A review of minibinder variants against a YdhG-like domain

The starting design was a helical minibinder of 70 residues, modelled against a YdhG-like domain-containing protein from the Terrabacteria group. Its third and fourth helices lay against the target's strands and neighbouring loops.

Target sequence: MHVFEEYISKIGNPELKQRTQDILQWVEDTFPQLEPRIAWNQPMFTDHGTFIIGFSVAKHHISVAPEAKGINQFSADIVQAGYDHGKNLFRMKESLPVDYPLLKKIIEFNIEDKADCSTFWRK

Starting binder sequence: MSKEEIEKMKEVLKELVEKNKMEEIYIILVKMLSQEEKRKLAEFLLNYVKENGKDDDMKDLLFEIIMEPN

Co-folded model of the target and the binder:
């Protein structure tokens, strides 16, 4: 959590601040092999140098970026959780619960699918 | 881009943010710049937007631009 402390400290919405801290801590606890880092002033996690998942806090939601393949693989689950999504991200509105089982499936998928990936992004 | 060109571009992009010109921001960052320039300016602009309490749609656009691969 040390790497994320400054990012979290700047979150103005106290409910989203706590939620962001909980999510990032949960990822660290659940996937201790992942490397927590800040890139482009955004919290994210990598595995052997490849991007796995990133987060961005907005005023009223948390955006999750699992790459387009992660969105496409889980688009039905994302919609069923009540989340809007675009091509490269989905949005967890403050009014909705965090779907930790969904986050777990997304992260597990990306870890396995990118096990042999030698670049930061998928090609 | 030179340092002077980068600073001028930052001012143009801030004005577009203030006017909520999302399509113009996308075109400049994604279609007109190198990936390195794109990420640098998108990071700057996202920080500007977060500090100035701008719309969540603008924040999402900038985050998606940063996360878009080469």
């Amino acid at each position: 959590m040390h790497v994320f402390e400054e990012y979290i400290s700047k979150i103005g919405n106290p409910e989203l601040k706590q939620r962001t801290q909980d999510i990032l801590q949960w990822v660290e606890d659940t996937f201790p092999q992942l490397e927590p880092r800040i890139a482009w002033n955004q919290p994210m996690f990598t595995d052997h140098g490849t991007f796995i998942i990133g987060f961005s806090v907005a005023k009223h939601h948390i955006s999750v970026a699992p790459e387009a393949k992660g969105i496409n693989q889980f688009s039905a689950d994302i919609v069923q959780a009540g989340y809007d999504h675009g091509k490269n991200l989905f949005r967890m509105k403050e009014s909705l619960p965090v779907d930790y089982p969904l986050l777990k499936k997304i992260i597990e998928f990306n870890i396995e699918d990118k096990a042999d990936c030698s670049t930061f992004w998928r090609k | 881009m030179s340092k002077e060109e980068i600073e001028k571009m930052k001012e143009v992009l801030k004005e577009l943010v203030e006017k909520n010109k999302m399509e113009e921001i996308y075109i400049i960052l994604v279609k007109m710049l190198s990936q390195e320039e794109k990420r640098k300016l998108a990071e700057f602009l996202l920080n500007y937007v977060k500090e100035n309490g701008k719309d969540d749609d603008m924040k999402d656009l900038l985050f998606e631009i940063i996360m878009e691969p080469n």

On the binder's third helix, Arg39 and Glu43 rested against target Trp40, while Asn47 and Lys50 supplied hydrogen bonds. On the fourth, Asp56 and Asp60 met the target's polar patch around His61 and Arg91, and the binder's Phe63 and Met67 lay across the strands. All structures and changes in binding described here were computed, and none was measured. Each trial was built on the best design so far, called the reference, and compared with it.

Trial 1 changed binder aspartate 60 to tyrosine, and the modelled interaction got weaker. The aspartate had formed a salt bridge with target Arg91 and hydrogen bonds with target His61 and Ser63. The variant could not be placed reliably, but losing the negative charge beside an arginine was a likely cost.

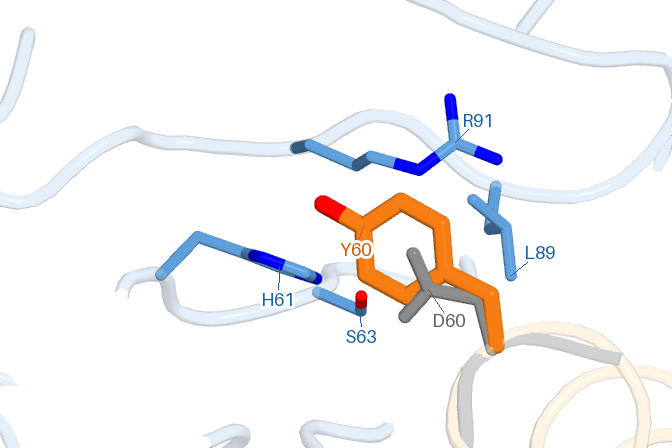
Aspartate 60 to tyrosine, laid onto the reference pose, with the old side chain gray, the new one orange, and target His61, Ser63, Leu89 and Arg91 blue. Dashes in these pictures mark polar contacts in a single prediction; only those that persist from model to model count as bonds in the text.

Trial 2, binder aspartate 60 to histidine, was inferior by the score. Its pose was uncertain too. Histidine can form hydrogen bonds, but it presumably could not replace a carboxylate as the partner of target Arg91.

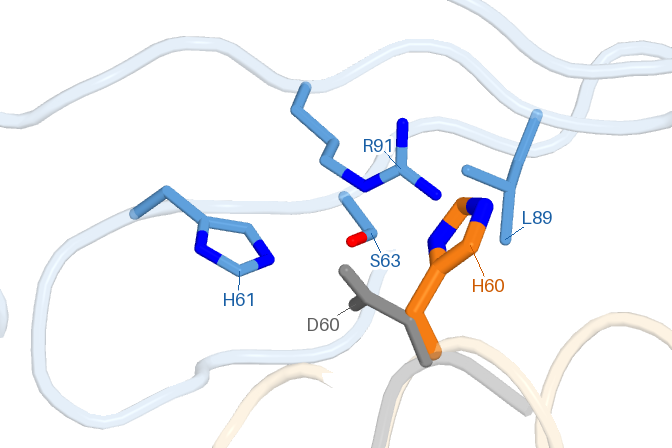
Aspartate 60 to histidine, laid onto the reference pose beside target His61, Ser63, Leu89 and Arg91.

In trial 3, changing binder methionine 67 to phenylalanine weakened the modelled interaction. Methionine had fitted among target Gln42, Met44, Phe51, Ala65 and Trp121. No dependable pose emerged, though a rigid ring may have suited this largely hydrophobic site less well than a flexible chain.

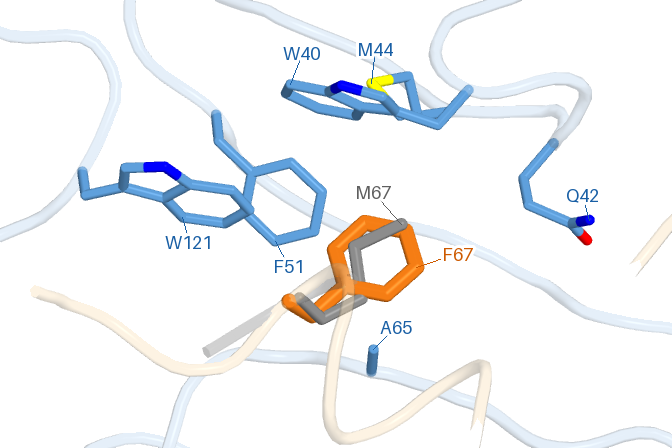
Methionine 67 to phenylalanine among target Met44, Phe51, Ala65 and Trp121.

Trial 4 took binder leucine 46 to lysine and was inferior by the score. The leucine, on the third helix, had only grazed target Gln42, and the variant's placement was unresolved, so the contacts did not explain the loss.

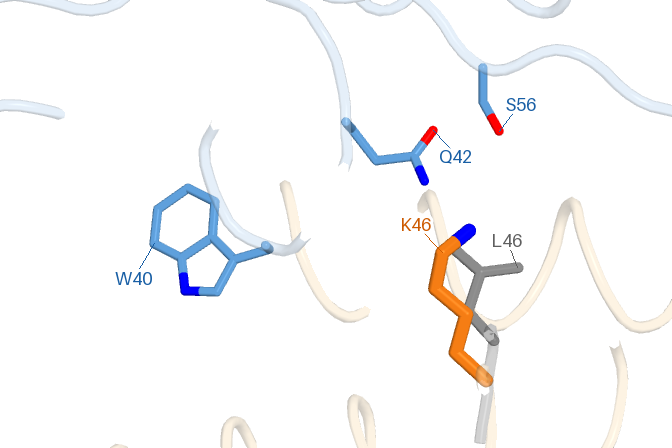
Leucine 46 to lysine near target Trp40, Gln42 and Ser56.

With binder phenylalanine 63 changed to histidine in trial 5, the modelled interaction became weaker. The phenyl ring had covered target Gln42, Phe55, Ser56, Ser63 and Ala65. The variant had no trustworthy pose, and the more polar histidine was probably harder to bury against these strands.

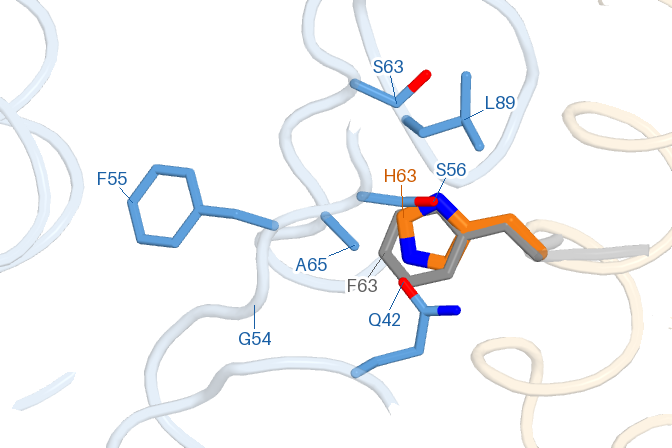
Phenylalanine 63 to histidine against target Gln42, Phe55, Ser56, Ser63 and Ala65.

Trial 6, binder lysine 50 to leucine, left the modelled interaction about the same. Hydrogen bonds to target Tyr7 and Gln42 gave way to glancing contact with target Gln42 and Val57, suggesting that those bonds contributed little net benefit in this design. The lysine stayed.

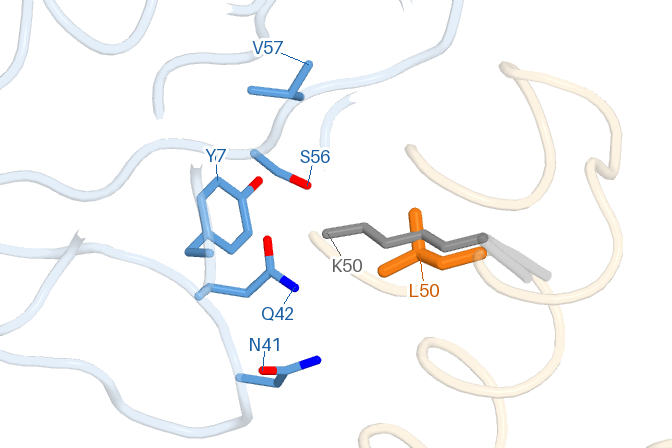
Lysine 50 to leucine near target Tyr7, Gln42 and Val57.

Trial 7 combined binder glutamate 43 to aspartate with phenylalanine 63 to histidine, and the pair was inferior by the score. It shortened a side chain that had leaned on target Trp40 and yielded no reliable pose. Since the histidine was unfavorable alone, the aspartate's effect remained unknown.

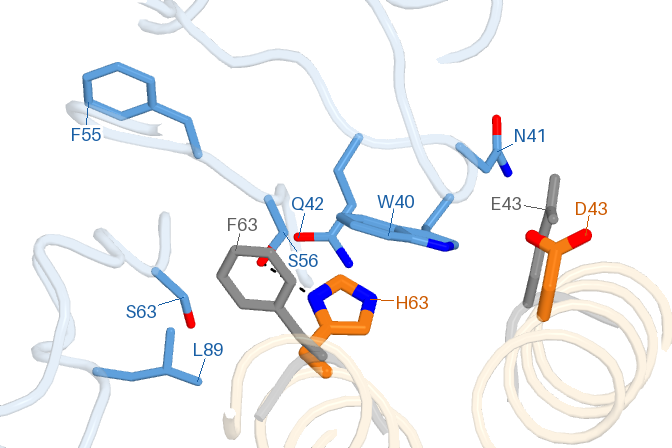
Glutamate 43 to aspartate and phenylalanine 63 to histidine, with target Trp40, Asn41, Gln42 and Phe55.

Changing binder glutamate 5 to aspartate in trial 8 made little difference by the score. Neither side chain kept contact with the target from this position on the first helix, and the starting design remained the reference.

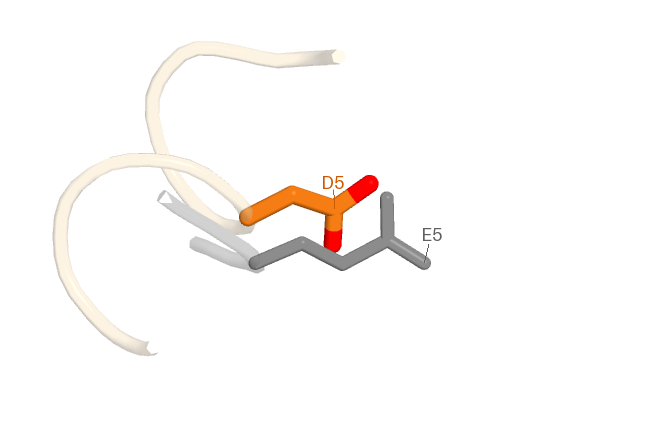
Glutamate 5 to aspartate, with no target residue close enough to draw.

Trial 9 changed binder leucine 33 to serine and aspartate 57 to glutamate, and the modelled interaction got stronger. Neither position, one in a loop and one on the fourth helix, touched the target steadily before or after. Elsewhere, binder Glu68 gained a salt bridge with target Lys87 and a hydrogen bond with target Asn88. Binder Lys50 and Glu64 lost hydrogen bonds to target Gln42 and Asn88 respectively, and binder Asp60 stopped packing against target His61. The benefit appeared indirect and could not be assigned to either substitution. Both were carried forward.

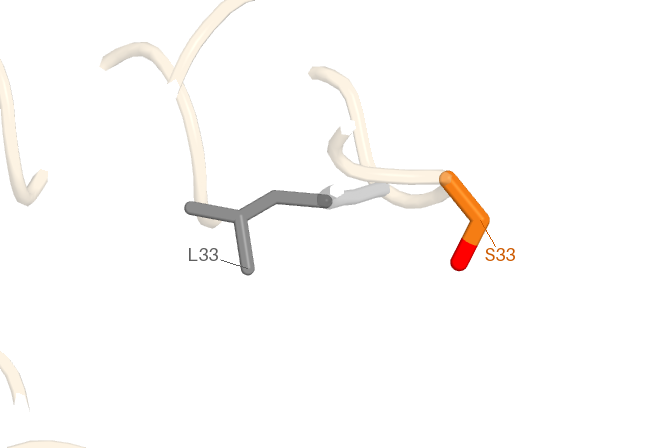
Leucine 33 to serine, with no target residue close enough to draw.

Trial 10 applied binder phenylalanine 63 to histidine to the new reference and was far inferior by the score. Here the phenylalanine had also reached target Leu89. The variant again lacked a settled pose, consistent with a site that disfavored a polar ring.

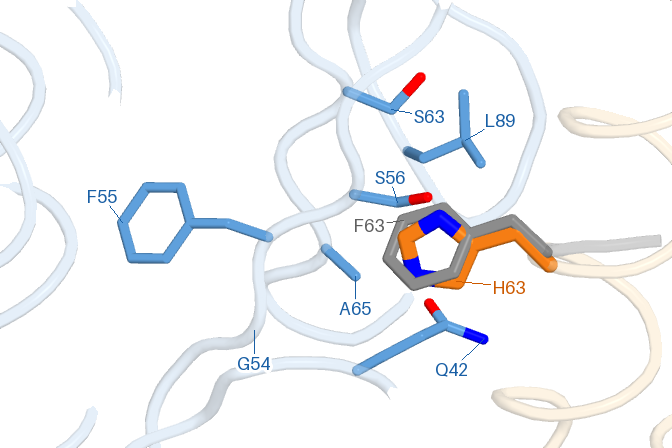
Phenylalanine 63 to histidine among target Gln42, Phe55, Ser56, Ala65 and Leu89.

In trial 11, binder arginine 39 to proline made the modelled interaction much weaker. The arginine had lain against target Trp40 and Trp121, whose aromatic faces suit a long, positively charged side chain. Proline lacks that reach and may also have disturbed the third helix, although the variant's pose was too uncertain to tell.

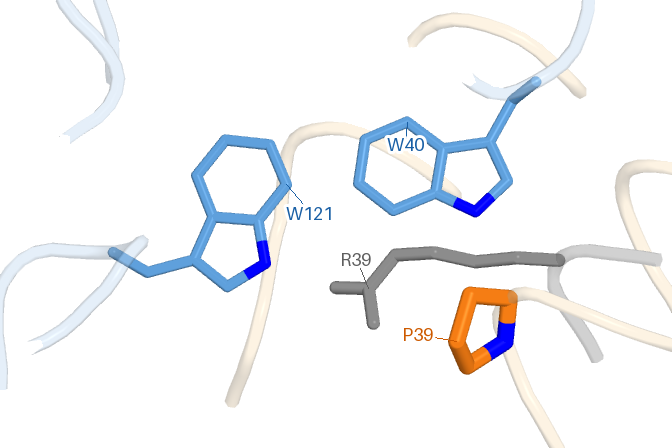
Arginine 39 to proline beside target Trp40 and Trp121.

Trial 12, binder valine 49 to alanine, was far superior by the score. Neither residue made steady contact with the target, but the adjacent binder Lys50 gained a hydrogen bond to target Ser56. Alanine favors helices more than valine does and may have helped the third helix settle, though the contacts alone hardly explained so large a gain. This variant became the reference.

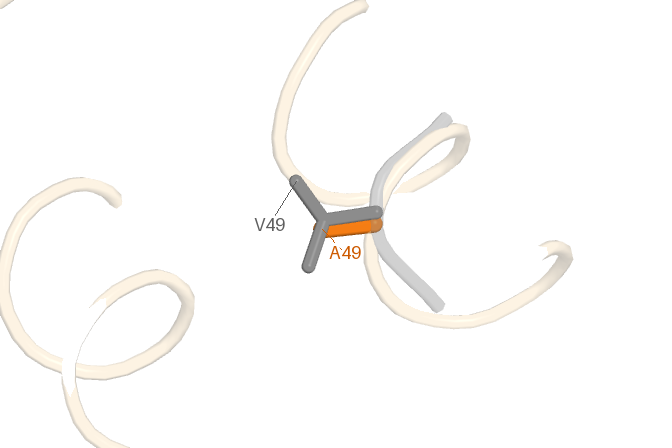
Valine 49 to alanine, with no target residue close enough to draw.

Trial 13 changed binder glycine 53 to aspartate, which strengthened the modelled interaction. The glycine, in the loop between the third and fourth helices, had no lasting target contact, whereas aspartate formed a salt bridge with target Lys59. The backbone of binder Glu64 also gained a hydrogen bond to target Asn88. The new charge pair was the likeliest explanation, and the substitution was kept.

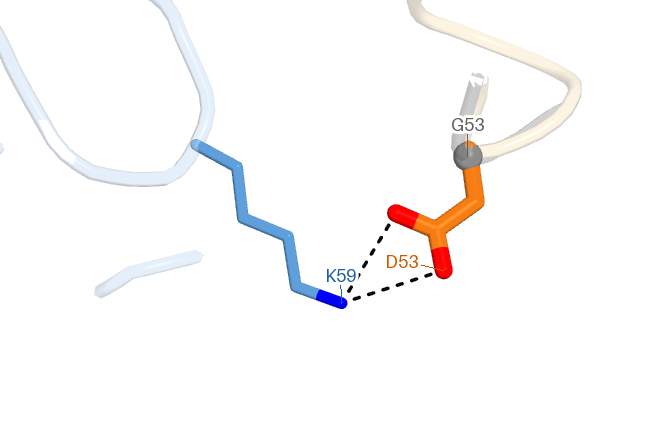
Glycine 53 to aspartate beside target Lys59.

Binder glutamate 68 to glutamine, in trial 14, came out about level by the score. This loop residue lost its salt bridge with target Lys87 and hydrogen bond with target Asn88, and merely brushed the target's Asn88 and Trp121. Those bonds seemed dispensable, which also cautioned against crediting them for trial 9. The reference stood.

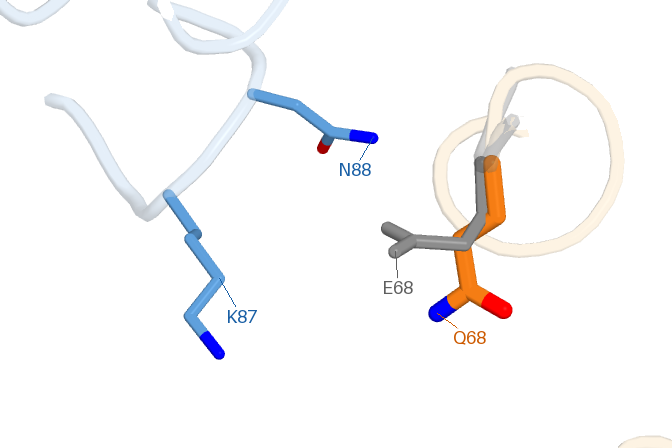
Glutamate 68 to glutamine near target Lys87 and Asn88.

Trial 15 took binder phenylalanine 63 to leucine, and the modelled interaction was essentially unchanged. Leucine kept the packing against target Gln42, Ser56 and Leu89 but gave up target Phe55, Ser63 and Ala65. Nearby, binder Glu64 formed new hydrogen bonds to target Lys87 and Asn88, while binder Asp60 lost its bond to target Ser63. Set beside the histidine results, this suggested that hydrophobicity mattered more than a ring. Phenylalanine was retained.

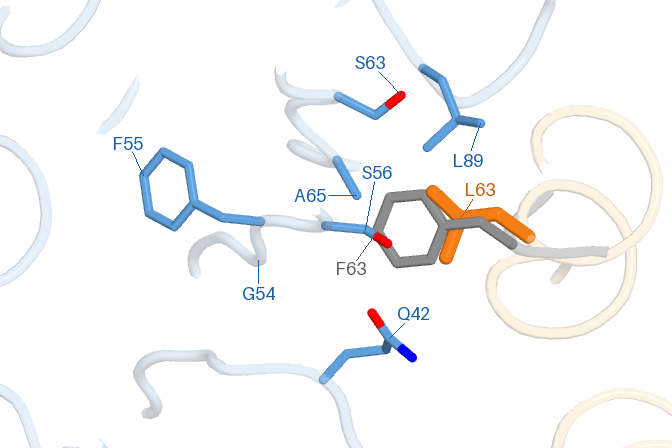
Phenylalanine 63 to leucine among target Gln42, Phe55, Ser56, Ala65 and Leu89.

Trial 16 paired binder arginine 39 to histidine with leucine 46 to glutamine and proved far inferior by the score. Histidine touched and hydrogen bonded to target Trp40 but no longer reached target Trp121, and glutamine bonded to target Gln42. Binder Lys50 lost its bonds to target Tyr7 and the Val57 backbone, and binder Lys59 came away from target Ala58. The new bonds apparently did not offset the losses, though neither substitution could be blamed alone.

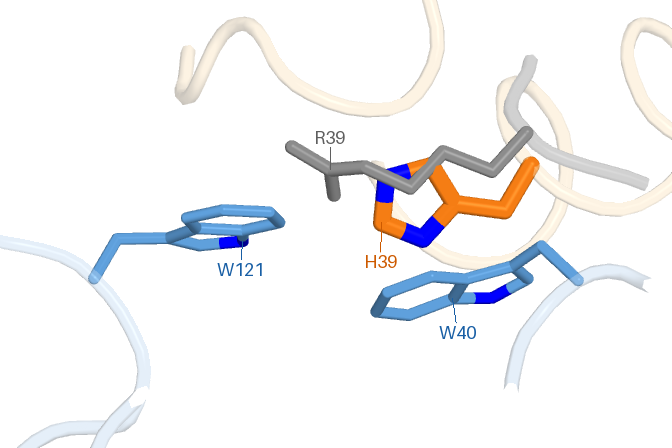
Arginine 39 to histidine beside target Trp40 and Trp121.

After binder proline 69 was changed to lysine in trial 17, the modelled interaction held about steady. Lysine preserved this loop position's packing against target Trp121 and added a hydrogen bond to the backbone of target Lys123. Binder Leu46 and Lys50 gained contacts with target Gln42, while binder Met67 lost target Met44. The substitution was not adopted.

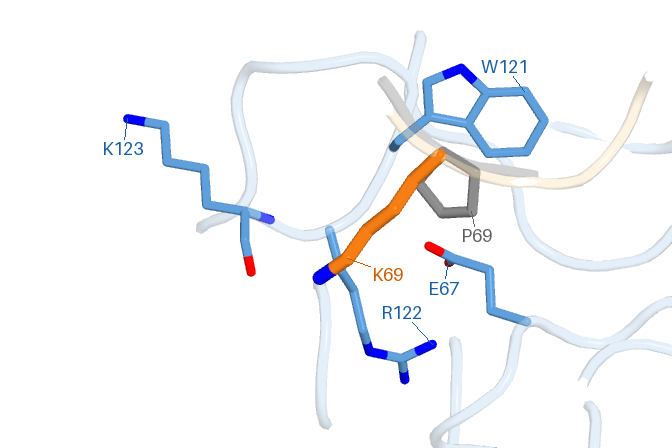
Proline 69 to lysine near target Glu67, Trp121, Arg122 and Lys123.

Trial 18, binder aspartate 60 to glutamine, gave a weaker modelled interaction. Glutamine kept the hydrogen bonds to target His61 and Ser63 and rested against target Leu89 and Arg91, but lost the salt bridge. Binder Glu57 paired with that arginine instead, evidently without making up the difference. As with tyrosine and histidine, the missing charge at position 60 was the probable cause.

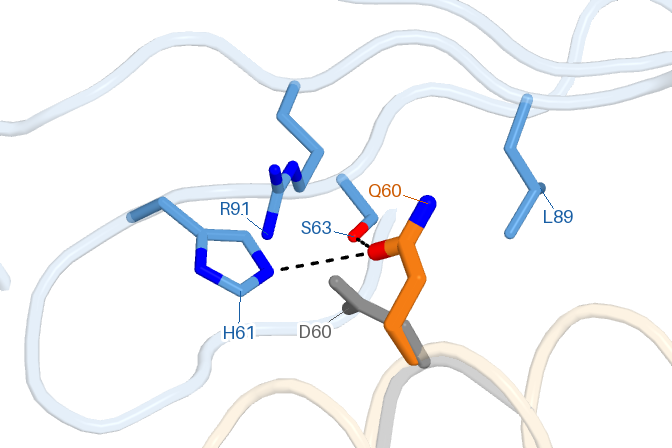
Aspartate 60 to glutamine among target His61, Ser63, Leu89 and Arg91.

The best design overall came from trial 13 and was far superior to the start by the score, with a confidently predicted interface. It carried leucine 33 to serine, valine 49 to alanine, glycine 53 to aspartate and aspartate 57 to glutamate.

Final binder sequence: MSKEEIEKMKEVLKELVEKNKMEEIYIILVKMSSQEEKRKLAEFLLNYAKENDKDDEMKDLLFEIIMEPN

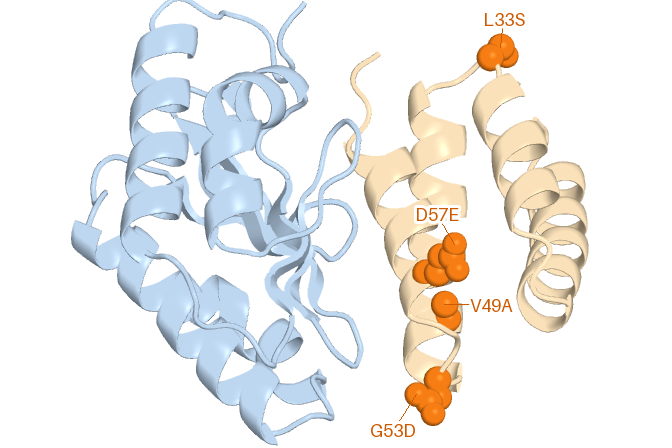
The final complex, with the target pale blue, the binder pale orange and the side chains that differ from the start as orange spheres.

The predictions favored an interface carried by binder positions 39, 60, 63 and 67. They preferred arginine at 39 against target Trp40 and Trp121, aspartate at 60 facing target Arg91, hydrophobic phenylalanine or leucine at 63 over the strands, and flexible methionine at 67 beside target Met44 and Phe51. Around these, they favored alanine at binder position 49, aspartate at 53 within reach of target Lys59, and binder Ser33 and Glu57 taken together. Binder positions 5, 50, 68 and 69 each tolerated the one substitution tried. The choices to avoid, by the same predictions, were removing the negative charge at 60, histidine at 63, phenylalanine at 67, proline at 39, lysine at 46, and histidine at 39 combined with glutamine at 46.